Biochemist: The target is a nucleotidyltransferase family protein from Verrucomicrobiales, or possibly one domain of it: MILSQELIHIVNAMANEGIAYAVCGGFAVGLHGYPRMTFDLDLLIQESDVGRFAAAVRPLGFDVVAGTFAFRRGTPQETRFWRVSKHDGPDHLVLDALLVTPVFEKVWQTRQRMEFDGHEVWVVSRDGLAIMKTLSGRAKDLADLKNLGILPGDEEQPEPV

The starting design is an 89-residue minibinder: QSKKEKLREIAIILIEQLRRLLEEMKSEMSPEIREDYIGVDSFSTFDKRFFNVDLESMSISELRKLAFSLIDILKILIEILEDFKEMQQ

Predicted structure:
Amino acid sequence: MILSQELIHIVNAMANEGIAYAVCGGFAVGLHGYPRMTFDLDLLIQESDVGRFAAAVRPLGFDVVAGTFAFRRGTPQETRFWRVSKHDGPDHLVLDALLVTPVFEKVWQTRQRMEFDGHEVWVVSRDGLAIMKTLSGRAKDLADLKNLGILPGDEEQPEPV
Amino acid sequence: QSKKEKLREIAIILIEQLRRLLEEMKSEMSPEIREDYIGVDSFSTFDKRFFNVDLESMSISELRKLAFSLIDILKILIEILEDFKEMQQ
């Protein structure tokens, strides 16, 4: 499995079914110019679309449903997601559908289009990523925030053209 | 010995770990709290998917899918229980 090709297949399926989404998580950090090794795909979707999302990705091989889960319930850091995986011989790929909750409404409203490998991809904005990673508070998330130029202490330098 | 037998042994170990983890969660969390962290329709499928399975009849492909599913769910449940215990402080 090639992660970028799997994403393109998912994105095309979302477009074909008219399901709104935004790429988030580690792949989105890469799309914003700071690629790092990432093994999972994360998309932000509306909770009401979970059924349609599941049906749209099943023909792509995402047919091993883990279920719906939450972290940090009752706090501003609460995350709800639906997880499914794809198996292709020895290969295994996790796909998380993070659900738009009130705390993620601004992340949702600021999602933006990008071109990736000749395809239109919707992705959370830099500010949206900052909100999501600040709420998670993990060490790798802090590094991502510094690379994106969002945290103080690391000066943002203009990239040469 | 065989790849299939090794996968079956791994699945047995992972199922036992899931059973132990669920028992710990039951001792730490009320049913209502568990349902907030784990969707009701997700939790209700565990018996059929993991505890009431015939491992001897499964193919290598089915056993591999089962093992990966167990690993994914175990990771999630471990994080949930740790998250819950941290919030109790």

Structural biologist: Nothing here has been assayed; every structure and every effect on binding is a model's prediction.

Biochemist: Would the binder variant F68H/E79A/I80L be a stronger or a weaker candidate?

Structural biologist: Neither; it is predicted to be equivalent, so the starting design remains the parent. All three positions lie on helix 4. H68 keeps a flat ring against the target's H87 and H92, and L80 covers target F69 and F71 as isoleucine does. A79 gives up a salt bridge to target R138 but still touches F71, with no apparent net cost.

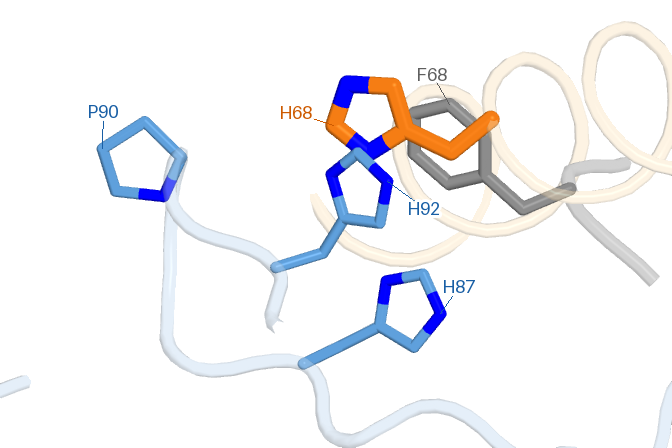
F68H beside target H87, P90 and H92, with the old side chain gray, the new one orange and target residues blue. These views use one predicted model apiece and draw its polar contacts as dashes; some don't hold up in repeat predictions, and the text doesn't count them.

Biochemist: If F68M/D72A were the only difference from the parent, would binding remain the same?

Structural biologist: No, it is predicted to decrease. The parent's F68 rests against target H87 and H92, and its D72 hydrogen-bonds to H92. Methionine has no ring and alanine cannot make that bond, so this patch may lose both supports. The variant has no reliable placement to check that against.

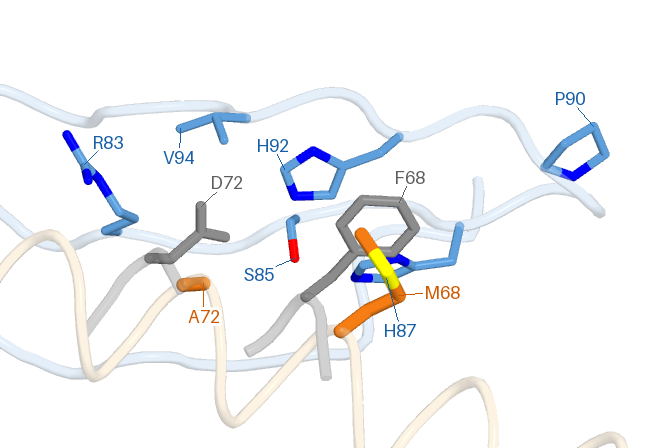
F68M/D72A with target R83, S85, H87, P90, H92 and V94.

Biochemist: After K65E/F68H, how well does this binder bind?

Structural biologist: Probably about as well as before, by prediction, and the parent stays. E65 keeps target H87 but leaves V64, while H68 touches only H92. The binder's R49 loses its hydrogen bond to the backbone of target V65, but its D41 and S42 pick up contacts along target G67 to F69. The gains may offset the losses.

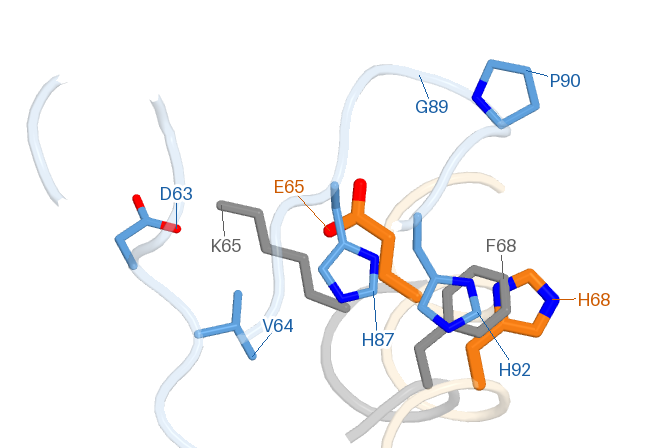
K65E/F68H with target D63, V64, H87, G89, P90 and H92.

Biochemist: Does F68Q/I76D/D83S make a stronger or a weaker candidate?

Structural biologist: Weaker, the prediction suggests, and its docking is uncertain. Besides removing the ring at 68, it puts a charge where the binder's I76 nestles against target F69, F81 and R83, a largely greasy site. Serine also cannot replace D83's salt bridge to target R72. Any of these could hurt.

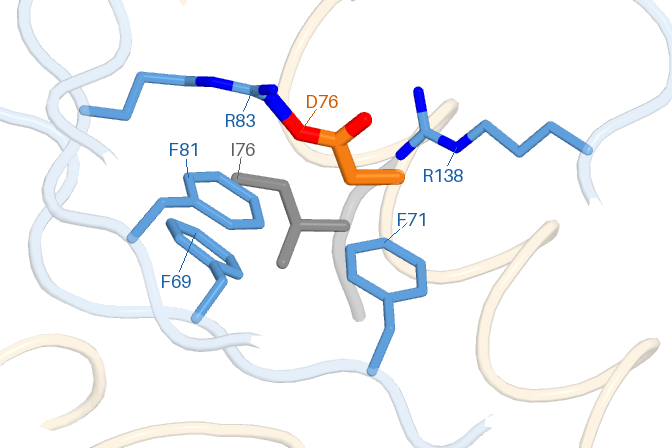
I76D with target F69, F71, F81, R83 and R138.

Biochemist: With only I38M/F68S/I76S changed, would binding hold steady?

Structural biologist: No, it is expected to fall. The parent's I38, in a loop, shares target F69 with I76, while F68 covers the target's histidines. Small polar serines would probably leave both helix 4 sites underfilled. No dependable complex emerges, so I cannot judge the methionine.

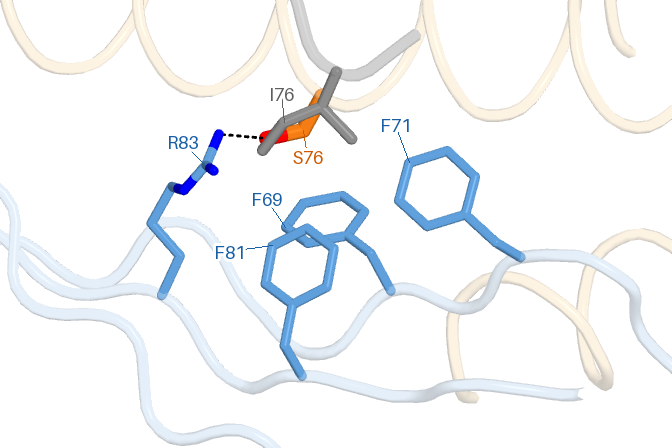
I76S with target F69, F71, F81 and R83.

Biochemist: How well does the binder do after F68L/S69T?

Structural biologist: Probably less well than before, and the model cannot settle on a binding mode. The binder's S69 only grazes target V64, so I suspect the loss of F68's contact with target H87 and H92. Leucine is hydrophobic but not flat, which hints that shape matters, although the bulkier threonine could contribute.

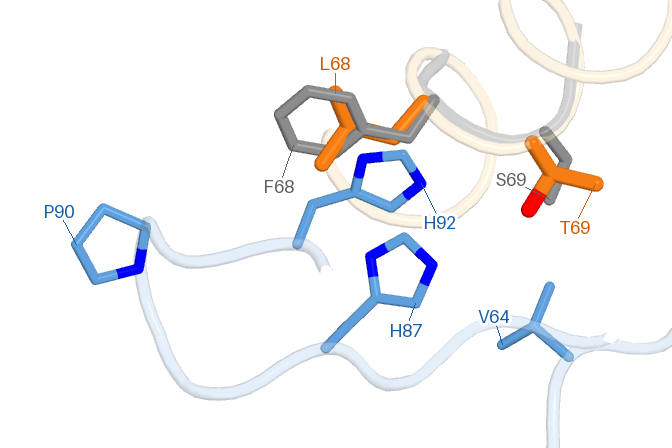
F68L/S69T laid onto the parent's pose, with target V64, H87, P90 and H92.

Biochemist: Would R64Y/K65V be a stronger or a weaker candidate?

Structural biologist: Stronger, as modelled, and it becomes the parent. Early in helix 4, R64 touches target P90, whereas Y64 lies against both G89 and P90 in that loop. V65 keeps lysine's contacts with target V64 and H87, and the binder's F68 now reaches P90 too. Aromatic rings sit well on proline, and both new side chains are less floppy, so either could help.

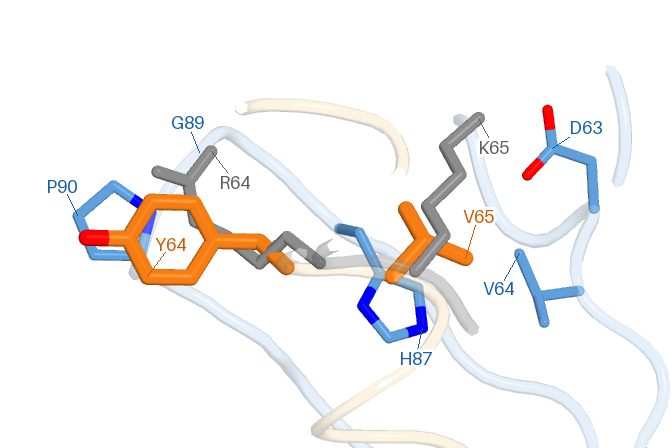
R64Y/K65V with target D63, V64, H87, G89 and P90.

Biochemist: If D72E/I80W were the only difference, would binding stay the same?

Structural biologist: No, the model expects it to drop. The longer E72 keeps the hydrogen bond to target H92, adds a salt bridge to R83 and touches V94. But W80 holds only target F71, losing F69. The binder's Y37 and S42 also lose hydrogen bonds to the backbone of target A70 and T68, and its I38 leaves F69. Perhaps the added bulk pries the binder off that strand, outweighing the new salt bridge.

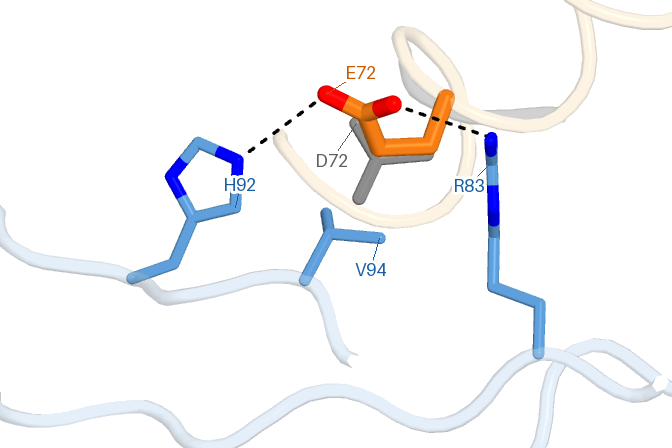
D72E with target R83, H92 and V94.

Biochemist: After S42T/D72N, how well does it bind?

Structural biologist: Probably better than before, according to the prediction, so both substitutions are carried forward. On helix 3, T42 retains serine's contact with target G67 and its hydrogen bond to the T68 backbone, and adds packing on F69, plausibly through the extra methyl. Neutral N72 hydrogen-bonds to target R83 instead of H92, while the binder's F68 trades P90 for S85 and V94. The credit cannot be divided between the two.

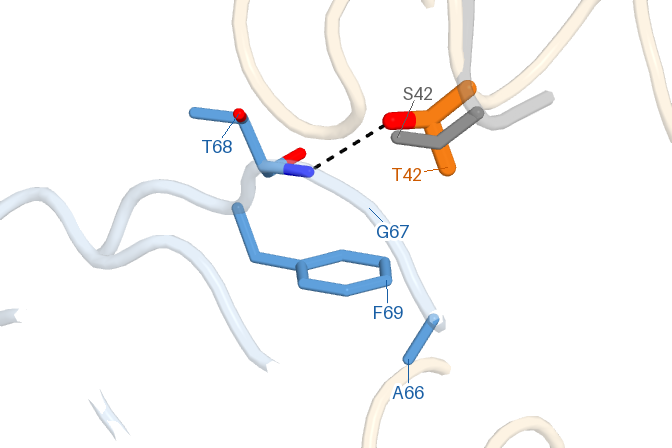
S42T with target A66, G67, T68 and F69.

Biochemist: Is R49K/I76E/E79Q a stronger or a weaker candidate?

Structural biologist: Much weaker, the model suggests, with no trustworthy placement. The parent's R49 hydrogen-bonds to the backbone of target V65, which the shorter lysine may miss. Q79 is a mild change beside target F71. My main suspect is E76, replacing the isoleucine against target F69 and R83: burying a carboxylate beside phenylalanine is costly, even with an arginine nearby.

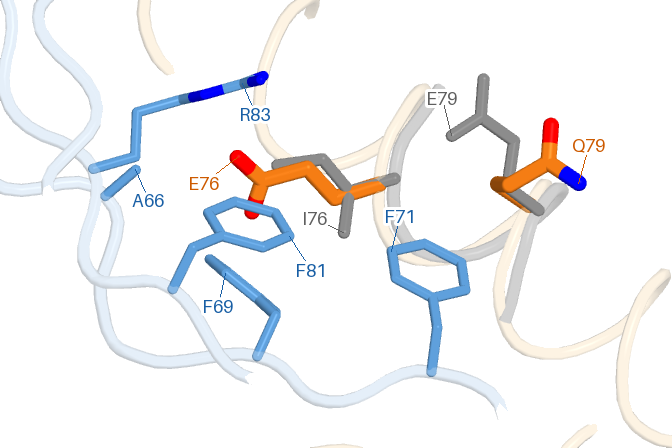
I76E/E79Q laid onto the parent's pose, with target A66, F69, F71, F81 and R83.

Biochemist: Would binding be unchanged if E79A/K85R/M87L were the only difference?

Structural biologist: No, it is predicted to increase, and this is the new parent. The contacts do not explain why. A79 touches target F71 as glutamate does, L87 takes over methionine's place on target R72 and T75, and position 85 makes no lasting contact with either side chain. Alanine and leucine might stabilize helix 4, but E79A also appears in an earlier variant that shows no gain.

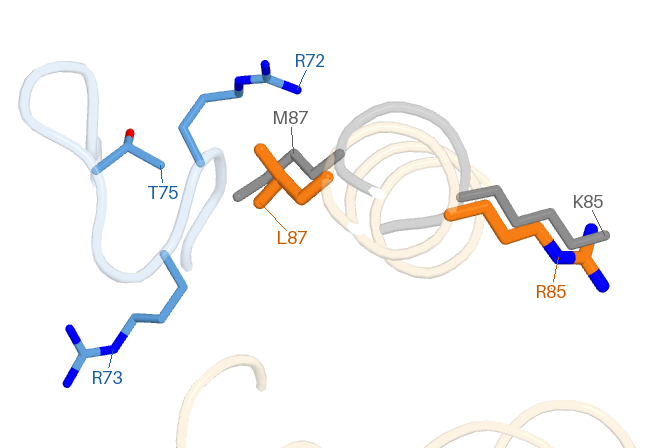
K85R/M87L with target R72, R73 and T75.

Biochemist: How well does it bind after K6R/E23N/S61D?

Structural biologist: Probably about as well as before in the model, and the substitutions are not kept. Positions 6 and 23, on helix 1, stay clear of the target. D61, on helix 4, merely brushes target G89, which serine does not steadily touch. They seem too peripheral to matter much.

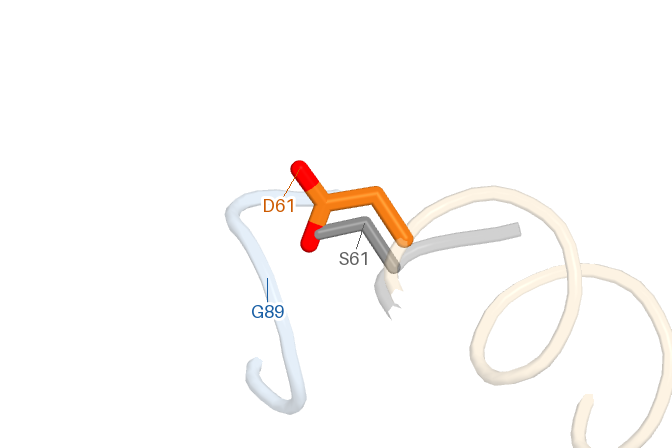
S61D with target G89.

Biochemist: Would Y64V/L87Q be a stronger or a weaker candidate?

Structural biologist: Weaker, going by the prediction. The binder's V64 no longer reaches target P90 as tyrosine does. Polar Q87 keeps target R72 but lets go of T75, and the binder's D83 and E86 both lose their salt bridges to R72. Helix 4 appears to loosen its grip at both ends.

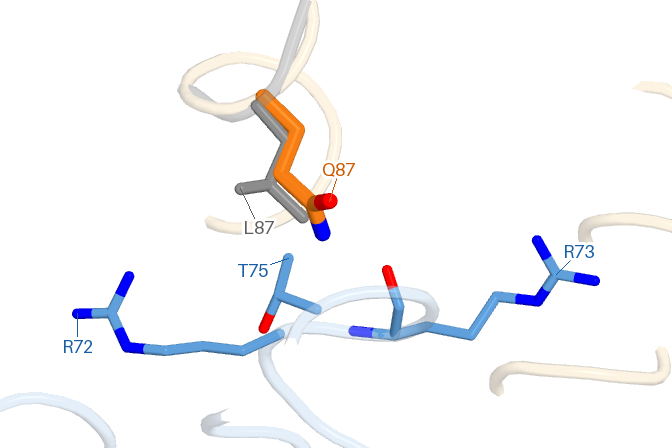
L87Q with target R72, R73 and T75, the parent laid onto the variant's pose.

Biochemist: If only Y64H/I76A differed from the parent, would binding remain the same?

Structural biologist: No, it is expected to fall sharply. H64 scarcely meets target P90, so a smaller ring seems a poor stand-in for tyrosine. A76 still touches target F69 but loses R83, probably leaving a gap in the middle of the interface. Both changes remove packing, and their effects cannot be separated.

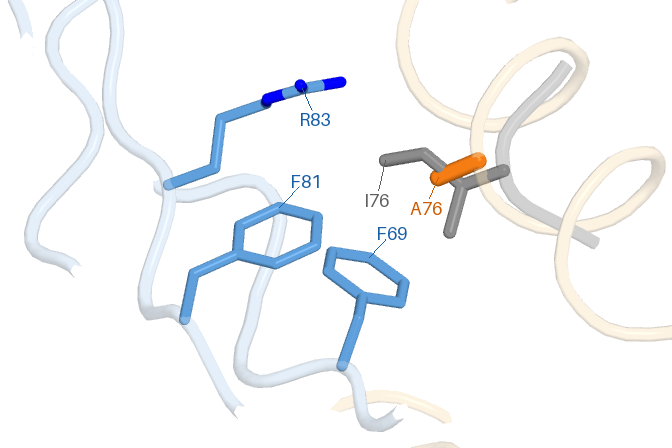
I76A with target F69, F81 and R83.

Biochemist: After F68K/I76M, how well does this binder bind?

Structural biologist: Probably far less well than before, as computed. K68 still lies along target H87 and H92 but loses S85, and puts a flexible, charged chain where the parent has a ring. M76 keeps target F69 and exchanges R83 for F71 and F81, while the binder's G39 loses its backbone hydrogen bond to target T68. Touching similar residues may not be enough without the right shape.

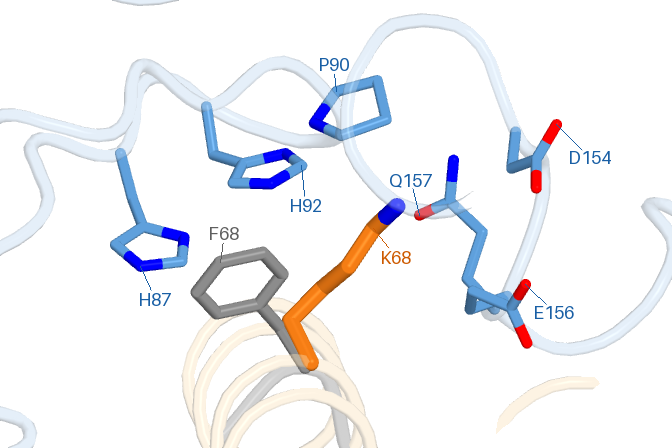
F68K with target H87, P90, H92, D154, E156 and Q157, the parent laid onto the variant's pose.

Biochemist: Which design comes out best overall?

Structural biologist: The current parent, carrying S42T/R64Y/K65V/D72N/E79A/K85R/M87L. It is predicted to be a far better candidate than the starting design, and its interface is modelled with confidence. Its sequence is: QSKKEKLREIAIILIEQLRRLLEEMKSEMSPEIREDYIGVDTFSTFDKRFFNVDLESMSISELYVLAFSLINILKILIAILEDFRELQQ

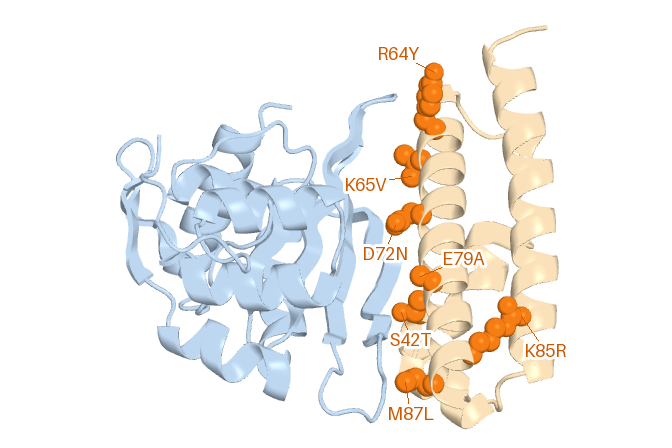
The final complex, with the target pale blue, the binder pale orange and side chains that differ from the start as orange spheres.

Biochemist: So what does this target want from a binder?

Structural biologist: The predictions favor a hydrophobic face on helix 4 laid across the target's strands. In the middle, that means isoleucine at 76, isoleucine or leucine at 80 and a nearby I38, all around target F69, with alanine sufficient at 79 beside F71. Position 68 favors phenylalanine, or possibly histidine, against target H87 and H92. At the ends, they favor Y64 on target P90, V65 on target V64 and H87, and L87 on target R72 and T75.

Polar contacts frame this patch. The binder's Y37 and G39 pair backbone to backbone with target A70 and T68, while its T42 and R49 reach the same stretch of backbone. Its N72 hydrogen-bonds to target R83, and its D83 and E86 form salt bridges with target R72.

The predictions argue against losing the ring at 68, replacing I76 even with methionine, putting valine or histidine at 64, or adding bulk that disturbs the backbone pairing. Every variant changes several positions at once, so these preferences are inferences from combinations.